The target was an ester cyclase from Mucilaginibacter.

Target sequence: MNNTNKDFIIRWFTEVWNNSNPAVMDEMLHPDVKVHGVGETFTGSHLFKDFYDDFRKVYSNLKFDIEKMISEGDEIAALVNVFGIHTATGKEVHFSGVTIAKIEDGVLTSGWNYFDFLGLSKQVGNLEPEQLRK

Starting nanobody, numbered sequentially like the target: QVQLQESGGGLVQAGGSLRLSCAASGSSRRFNRMGWYRQAPGKQRELVAHSTSDGSTDYADSVKGRFTISRDNAKNTVYLQMNSLKPEDTAVYYCNARRYYGNFGSFDYWGQGTQVTVSS

The predicted pose of the binder on its target:
């Protein structure tokens, strides 16, 4: 029942993030995927690819480790621990959060991403003023 | 991969004008802020002007009233109209584009720079 969703999300983190294989996104993301929790909500796989590129410029040696998965219907939630290196400073970073994915016809159509970004920012010493976040 | 391409630099006499352009490619996502910085020999890079996607602008005091920044969001392009140029405006002008992802912070891209030389 939900093993297909678990296999999907494992492949997502393994290939796209841990193996640095972004070409897999073309097969796993719906072109009109709706993405929440990465700044303002946006629609489009090409916009997620922009975020992926931006994030990997700043953080290297990323490892996404799935701690727990709960699947229901066409949705899966994954509790994830993320390890990496802040490229500019060489500092090791670790933060955690949840990804919820809606998977329809074998592709991701919506994603919700809620991670401890404040904790990440404190590790690298970078808290930006509100007006710079516009 | 995001790339920023500056154009419009050159040699101009004091009192003259130049218009700089910077086009961003390799990205479909808009930038929250685009702008111009400059660096003269032996000096630190300094802000000239920037414009946010909502139309807000900010200028260095030394260029207010002489320089005008504008954006074409559809083309991911920023412009700097430089009037009443002075020899002290001589510098390499760098395009900057910034994206923001909430608490993830900001991510900056820089162009290679374009030389502006103002002769007396």
């Amino acid at each position: 029942m939900n093993n297909t969703n678990k296999d999907f999300i494992i492949r997502w983190f393994t290939e796209v993030w841990n193996n640095s294989n972004p070409a897999v996104m073309d097969e796993m993301l719906h072109p009109d995927v709706k993405v929440h929790g990465v700044g303002e909500t946006f629609t489009g796989s090409h916009l997620f690819k922009d975020f992926y590129d931006d994030f990997r410029k700043v953080y290297s040696n990323l490892k996404f480790d799935i701690e727990k998965m709960i699947s229901e219907g066409d949705e899966i939630a994954a509790l994830v621990n993320v390890f990496g290196i802040h490229t500019a400073t060489g500092k090791e970073v670790h933060f955690s959060g949840v990804t919820i994915a809606k998977i329809e016809d074998g592709v991701l159509t919506s994603g919700w991403n809620y991670f401890d970004f404040l904790g990440l920012s404190k590790q690298v010493g970078n808290l930006e003023p509100e007006q710079l976040r516009k | 991969q995001v790339q920023l391409q500056e154009s419009g630099g050159g040699l101009v006499q004091a009192g003259g004008s130049l218009r700089l352009s910077c086009a961003a490619s390799g990205s479909s996502r808009r930038f929250n802020r685009m702008g111009w910085y400059r660096q003269a020999p032996g000096k630190q890079r300094e802000l000239v002007a920037h414009s946010t996607s909502d139309g807000s602008t900010d200028y260095a005091d030394s260029v207010k009233g002489r320089f005008t920044i504008s954006r074409d969001n559809a083309k991911n392009t920023v412009y700097l109209q430089m009037n009443s140029l002075k020899p002290e405006d001589t510098a390499v002008y760098y395009c900057n584009a910034r994206r923001y992802y909430g608490n993830f912070g900001s991510f900056d891209y820089w162009g290679q720079g374009t030389q502006v030389t103002v002769s007396s």

All structures and binding effects described here were computed, and none was measured in an experiment.

## Trial 1: Ser27Gly

Ser27Gly, in the binder's CDR1, was predicted to boost binding and became the incumbent. Serine had hydrogen-bonded to Asp50 on a target helix, which glycine only grazed. However, the binder's Arg29 gained a hydrogen bond to the backbone of target Leu47, and its Arg99 now packed against target Asp54. Glycine's flexibility may have let these residues settle more favorably.

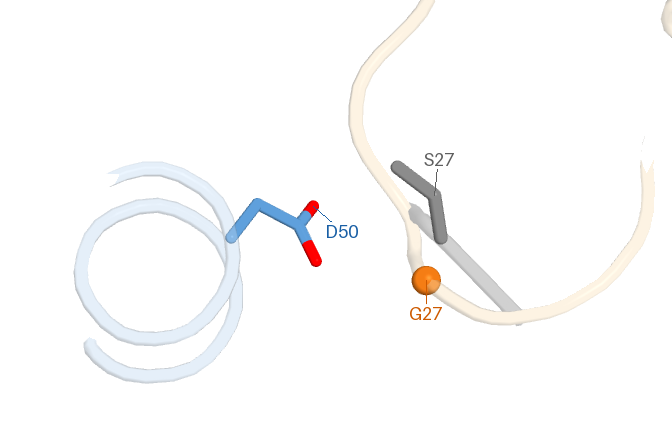
Ser27Gly beside Asp50, with the old side chain in gray, the new one in orange and target residues in blue. These views use one predicted model apiece and draw its polar contacts as dashes; the text goes by what most predictions agree on, which may be fewer bonds.

## Trial 2: Gly27Asn

With Gly27Asn, the design was expected to be a much weaker binder than the incumbent. Glycine's light touch on target Asp50 gave way to a complex that could not be modelled reliably. Asparagine may have been too bulky here, or restricted a backbone shape that glycine allowed.

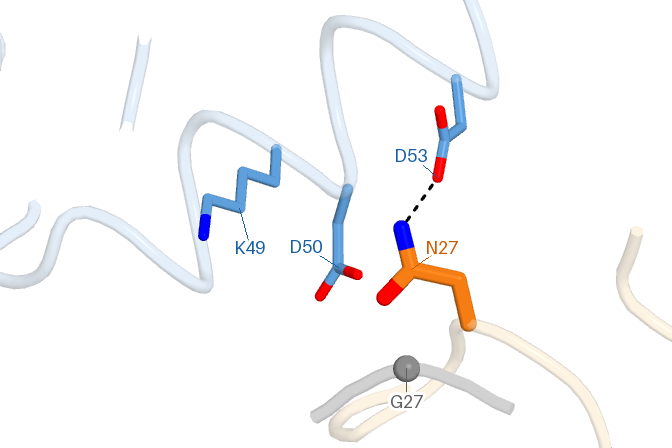
Gly27Asn with target Lys49, Asp50 and Asp53.

## Trial 3: Arg99Pro/Phe104Leu

The CDR3 pair Arg99Pro/Phe104Leu was predicted to diminish binding sharply. In the incumbent, Arg99 formed a salt bridge with target Asp54, while Phe104 lay against the target's hydrophobic Val38, Phe51, Phe55 and Phe117. The variant had no dependable pose. Proline removes the charge and constrains the backbone, but this trial alone could not separate the two mutations.

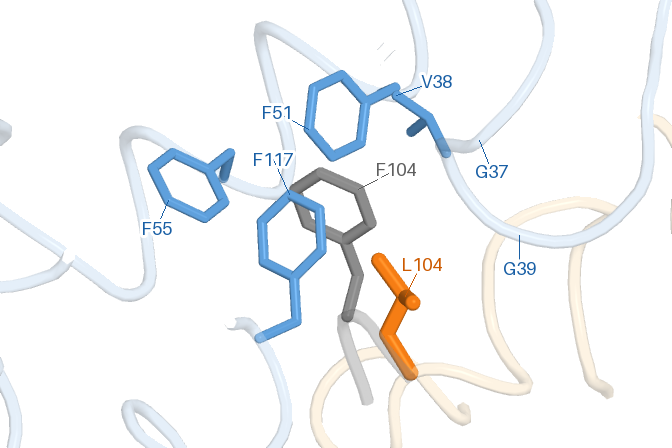
Phe104Leu with target Val38, Phe51, Phe55 and Phe117.

## Trial 4: Arg99Tyr/Tyr101Lys

Arg99Tyr/Tyr101Lys was also predicted to bind far worse, and its placement was uncertain. Besides giving up the Arg99 salt bridge, it replaced a well-connected CDR3 residue. Tyr101 had packed against target Val38, Phe51 and Asp54 and hydrogen-bonded to Asp54, with backbone bonds to Gly39 and Glu130. Swapping the positions of ring and positive charge apparently did not preserve their roles.

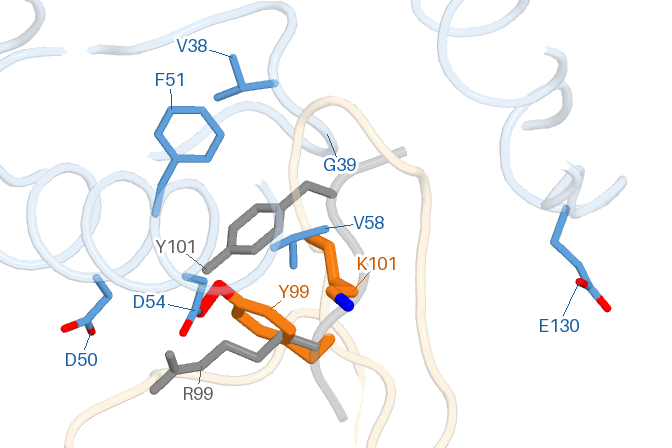
Arg99Tyr/Tyr101Lys with target Val38, Phe51 and Asp54.

## Trial 5: Phe104Leu

On its own, Phe104Leu was predicted to bind better, and it became the incumbent. Leucine let go of target Val38 but kept Phe51, Phe55 and Phe117. The binder shifted: its Tyr101 lost the backbone bond to target Gly39, while its Asn103 gained packing on target Leu118 and a backbone hydrogen bond to Ser121. A smaller hydrophobic side chain may have seated the loop better. The result also implicated Arg99Pro in trial 3.

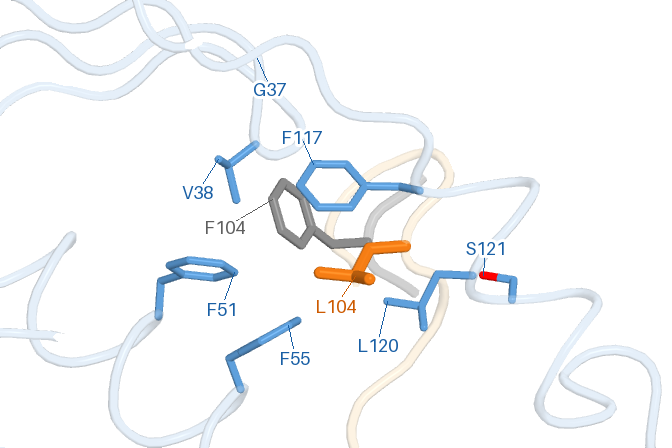
Phe104Leu among target Phe51, Phe55, Phe117 and Ser121.

## Trial 6: Ser28Ala/Arg29Met

Ser28Ala/Arg29Met, in CDR1, was expected to give a stronger binder and was carried forward. The pose moved, and both positions kept their backbone hydrogen bonds to target Asp50. Alanine dropped serine's side-chain bond to that residue. Methionine lost arginine's bond to the target's Leu47 backbone but still packed against Phe42, Leu47 and Asp50. An uncharged chain plausibly suited this partly hydrophobic surface, although either mutation could have supplied the gain.

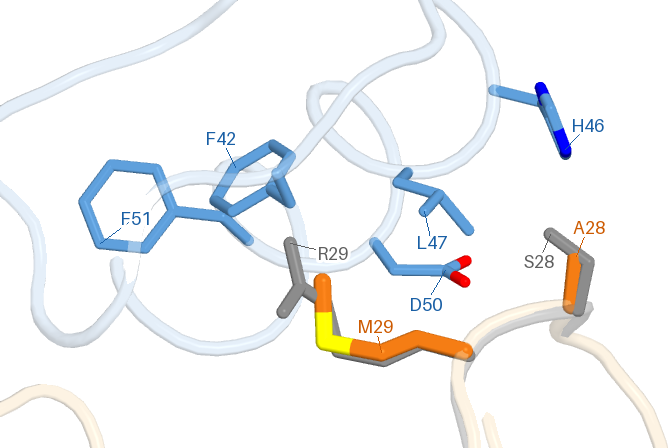
Ser28Ala/Arg29Met with target Phe42, Leu47 and Asp50.

## Trial 7: Tyr101Arg

Binding was predicted to diminish greatly with Tyr101Arg. Arginine formed a salt bridge with target Asp54 and still touched Phe51, but lacked tyrosine's packing on Val38 and Asp54. As the binder moved, its Asn103 traded target Leu118 and Ser121 for a bond to the Gly39 backbone, its Leu104 reached Val38, and its Met29 left Phe42. The added charge seemed a poor substitute for the ring's fit.

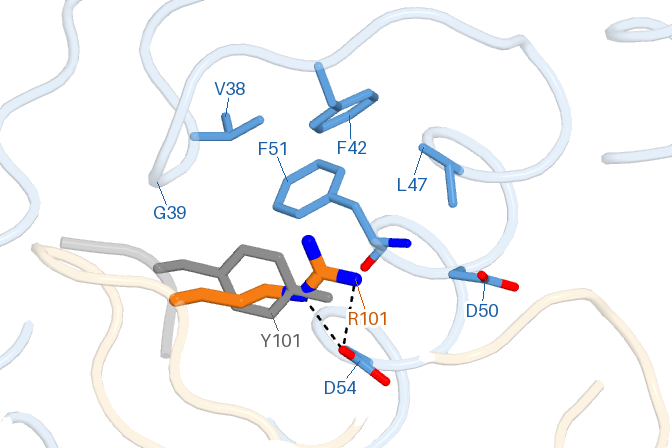
Tyr101Arg with target Val38, Phe51 and Asp54.

## Trial 8: Ser56Leu/Arg99Asn

Ser56Leu/Arg99Asn was expected to be a far weaker binder. In CDR2, Ser56 had only brushed target Lys134, and leucine found no lasting partner. Arg99, by now salt-bridged to both target Asp50 and Asp54, gave way to an asparagine that only hydrogen-bonded to Asp54. The binder's Met29 also lost target Phe42 and Leu47. The missing charge was the likelier cause, though it was not isolated here.

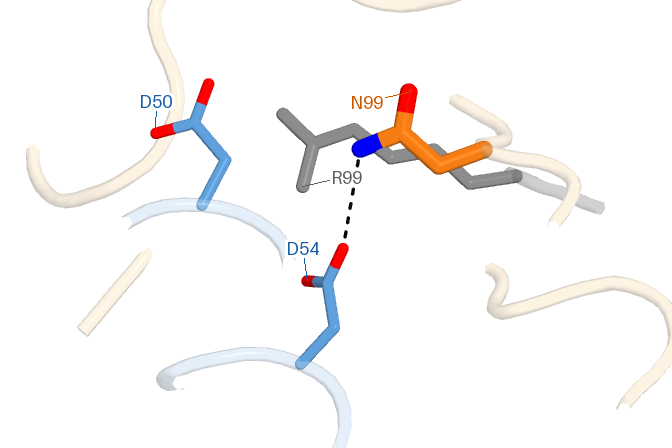
Arg99Asn with target Asp50 and Asp54.

## Trial 9: Tyr101Gln

Tyr101Gln was predicted to bind much worse than the incumbent, and no trustworthy pose emerged. Glutamine could in principle replace tyrosine's hydrogen bond to target Asp54, but it offers no flat ring to lay against Val38 and Phe51. As with arginine, polar character alone appeared insufficient.

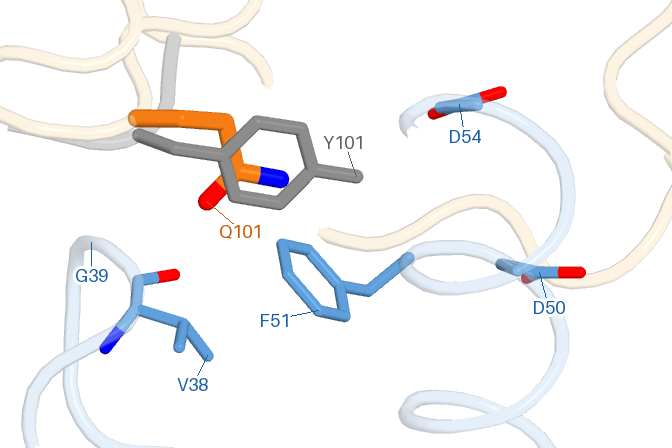
Tyr101Gln with target Val38, Phe51 and Asp54.

## Trial 10: Ala28Ser

The reversion Ala28Ser was predicted to diminish binding substantially. Serine bonded to target Asp50 through its side chain, in place of alanine's backbone bond. The binder's Met29 lost target Phe42, and its Asn103 lost Phe117 and Ser121, despite new links from binder Tyr100 to Lys134 and from binder Tyr101 to the Phe51 backbone. Alanine therefore mattered alongside Met29, perhaps by keeping the CDR1 backbone well placed.

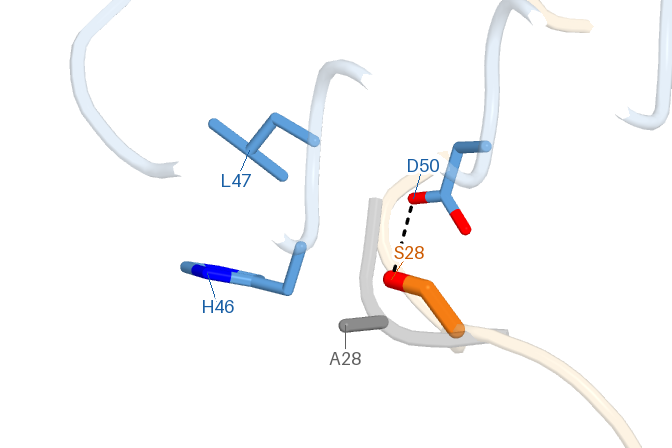
Ala28Ser with target His46, Leu47 and Asp50.

## Trial 11: Arg99Leu

Arg99Leu was expected to make a much weaker binder. Leucine hardly reached target Asp54 and could not reproduce the salt bridges to it and Asp50. The pose shifted, separating binder Met29 from target Asp50 and binder Tyr109 from target Lys57. This single mutation supported the inference that the acidic helix face needed a long, positively charged partner at position 99.

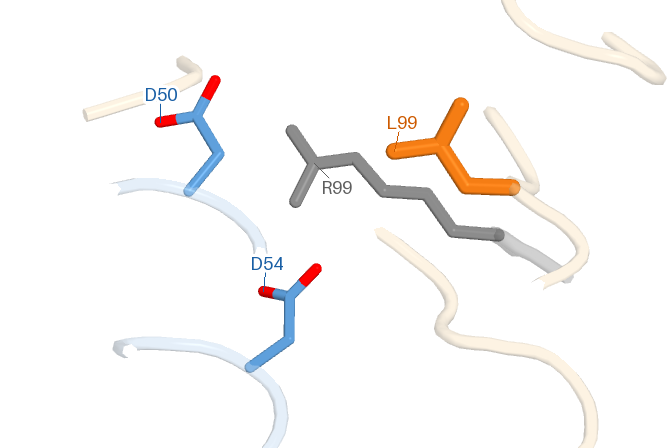
Arg99Leu with target Asp50 and Asp54.

## Trial 12: Tyr100Arg/Ser106Pro

Tyr100Arg/Ser106Pro, in CDR3, was predicted to boost binding and became the incumbent. Tyr100 had rested against target Gln131, whereas arginine formed a salt bridge with Glu130. Proline, like serine, only skimmed target Asn126, but the neighboring binder Gly105 gained a backbone hydrogen bond to it. Binder Asn103 lost its packing on target Phe117. The charge pair, a stiffer loop, or both may have been responsible.

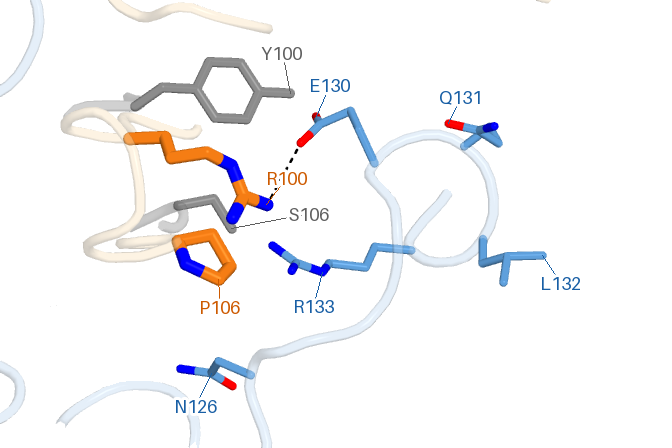
Tyr100Arg/Ser106Pro with target Asn126, Glu130 and Gln131.

## Trial 13: Tyr101Leu/Asn103Tyr

Tyr101Leu/Asn103Tyr was predicted to bind far worse, with no reliable placement on the target. Leucine lacks both the ring that met target Val38 and Phe51 and the hydroxyl that bonded to Asp54. Tyrosine may also have crowded the spot where Asn103 met target Leu118 and Ser121. Earlier trials cast suspicion on position 101, but the effects could not be separated.

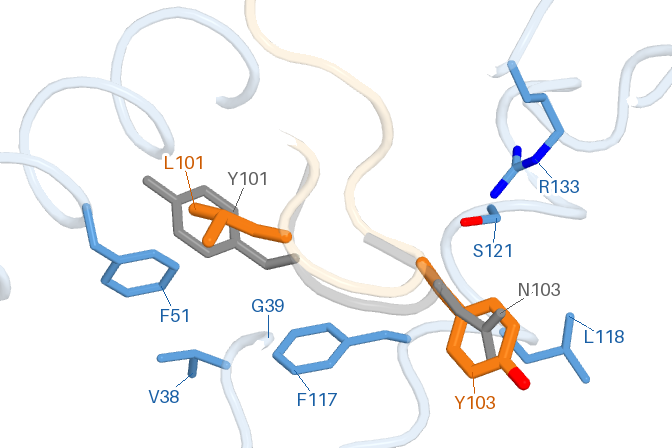
Tyr101Leu/Asn103Tyr with target Val38, Phe51, Leu118 and Ser121.

## Trial 14: Gly102Gln/Tyr109His

The CDR3 mutations Gly102Gln/Tyr109His were predicted to diminish binding, though more moderately. Glutamine packed against target Gly39, which glycine had scarcely touched. Histidine kept tyrosine's hydrogen bond to target Asp54 but not its packing on Lys57, and binder Asp108 lost its backbone bond to that lysine. The smaller ring may have loosened this edge of the interface, or the loop may have needed glycine's flexibility.

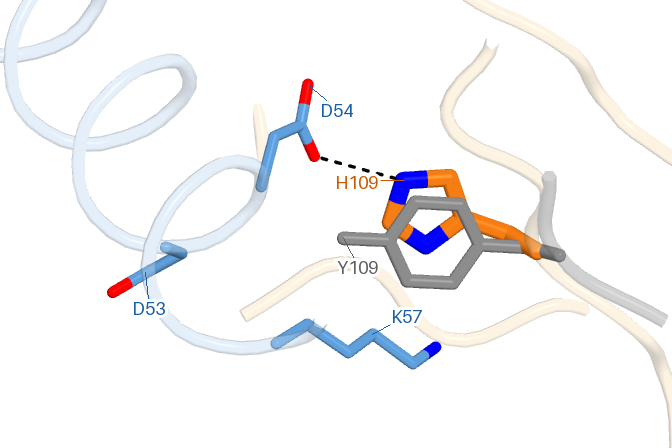
Tyr109His with target Asp53, Asp54 and Lys57.

## Trial 15: Met29Tyr/Arg33Phe

Met29Tyr/Arg33Phe, in CDR1, was expected to yield a far weaker binder. Tyrosine retained methionine's contacts with target Phe42, Leu47 and Asp50, and neither residue at binder position 33 engaged the target consistently. Binder Tyr109 gained packing on target Asp54, while binder Gly105 lost its bond to Asn126. These small differences did not explain so large a decline.

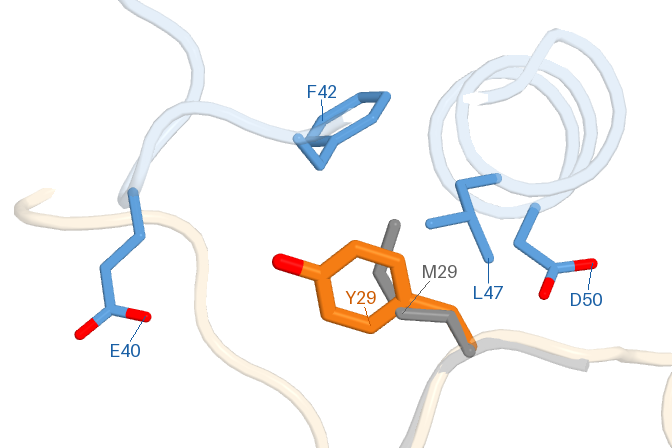
Met29Tyr with target Phe42, Leu47 and Asp50.

## Trial 16: Leu104Ser/Tyr109Arg

Leu104Ser/Tyr109Arg was predicted to bind much worse, and the complex could not be modelled with confidence. Small, polar serine was presumably a poor replacement for leucine among target Phe51, Phe55 and Phe117. Arginine, meanwhile, put a positive charge where Tyr109 had leaned on target Lys57. Either could have disrupted the interface.

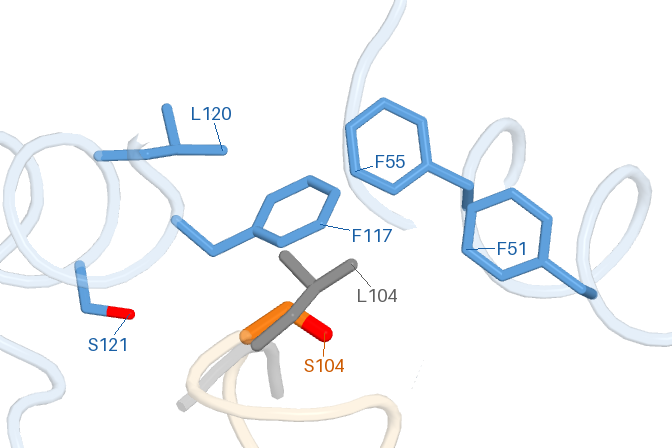
Leu104Ser with target Phe51, Phe55 and Phe117.

## Trial 17: Pro106Leu

Pro106Leu was predicted to diminish binding severely. Leucine packed against target Gln131, and binder Arg99 and Tyr109 gained contacts with target Asp50 and Asp54, respectively. Yet nearby links disappeared: binder Gly105 to target Asn126, Phe107 to target Phe55, and Asp108 to target Lys57. Proline, which hardly touched the target, probably served by holding its neighbors in position.

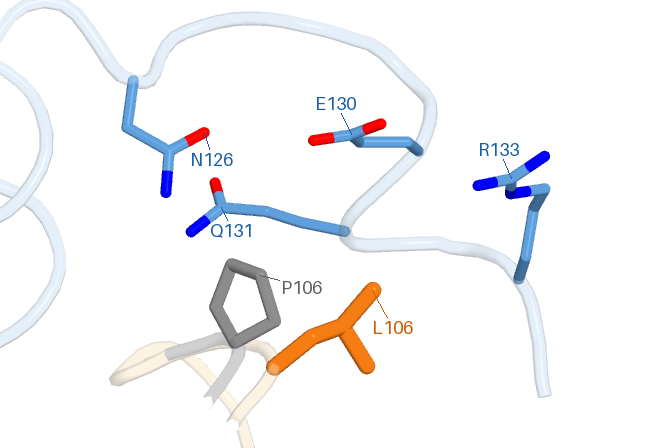
Pro106Leu with target Asn126, Glu130 and Gln131.

## Trial 18: Phe107Leu

With Phe107Leu, the design was expected to be a considerably weaker binder. Leucine kept the packing on target Asp54 and Val58 but missed Phe55. Binder Arg99 gained a salt bridge to target Asp50, but binder Leu104, Gly105 and Asp108 lost target Phe51, Asn126 and Lys57, respectively. Unlike position 104, this site seemed to need the larger ring, perhaps to brace the loop.

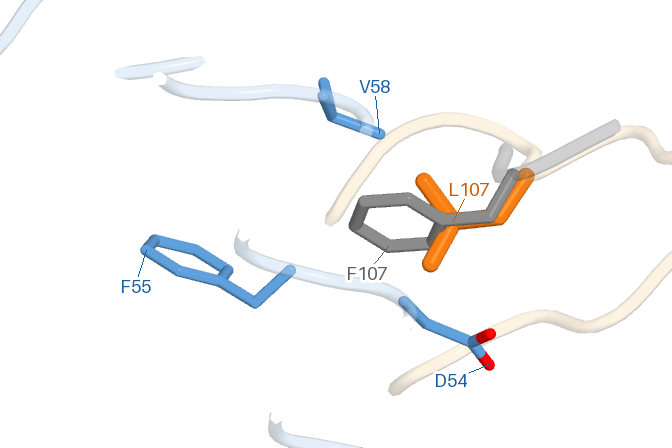
Phe107Leu with target Asp54, Phe55 and Val58.

## The final design

The best design was the incumbent from trial 12, carrying Ser27Gly/Ser28Ala/Arg29Met/Tyr100Arg/Phe104Leu/Ser106Pro. It was predicted to bind far better than the starting nanobody, with a confidently modelled interface.

Final sequence: QVQLQESGGGLVQAGGSLRLSCAASGGAMRFNRMGWYRQAPGKQRELVAHSTSDGSTDYADSVKGRFTISRDNAKNTVYLQMNSLKPEDTAVYYCNARRRYGNLGPFDYWGQGTQVTVSS

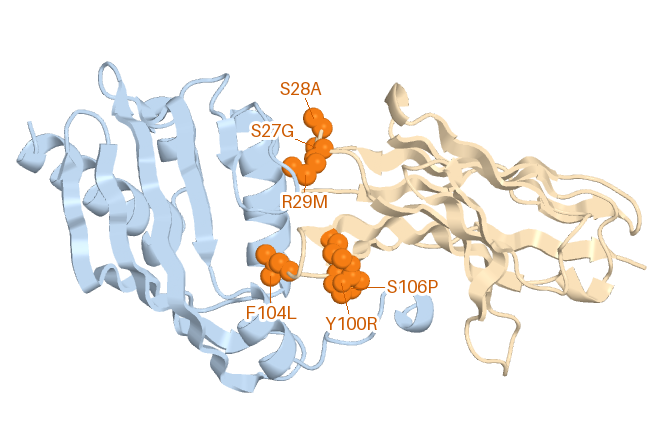
The final complex, with the target in pale blue, the binder in pale orange and side chains that differ from the start as orange spheres.

## What the target wanted

The predictions favored a CDR3 that matched both the acidic and the hydrophobic parts of the target's helices. Binder position 99 called for arginine facing target Asp54. Position 101 called for tyrosine, combining a ring against target Val38 and Phe51 with a hydrogen bond to Asp54. Around target Phe55, leucine was preferred at binder position 104 and phenylalanine at 107. Binder Tyr109 beside target Lys57 and binder Arg100 opposite target Glu130 belonged to the favored arrangement, although neither was tested alone.

In CDR1, the predictions favored small Gly27 and Ala28 beside target Asp50, with Met29 against target Phe42 and Leu47. Backbone shape appeared important both there and at binder Pro106.

The changes to avoid were removing the charge at binder position 99, replacing the rings at 101 or 107, putting polar side chains at 27 or 28, and exchanging Pro106 for leucine. A new salt bridge or packing contact often failed to improve predicted binding when neighboring residues lost their hold.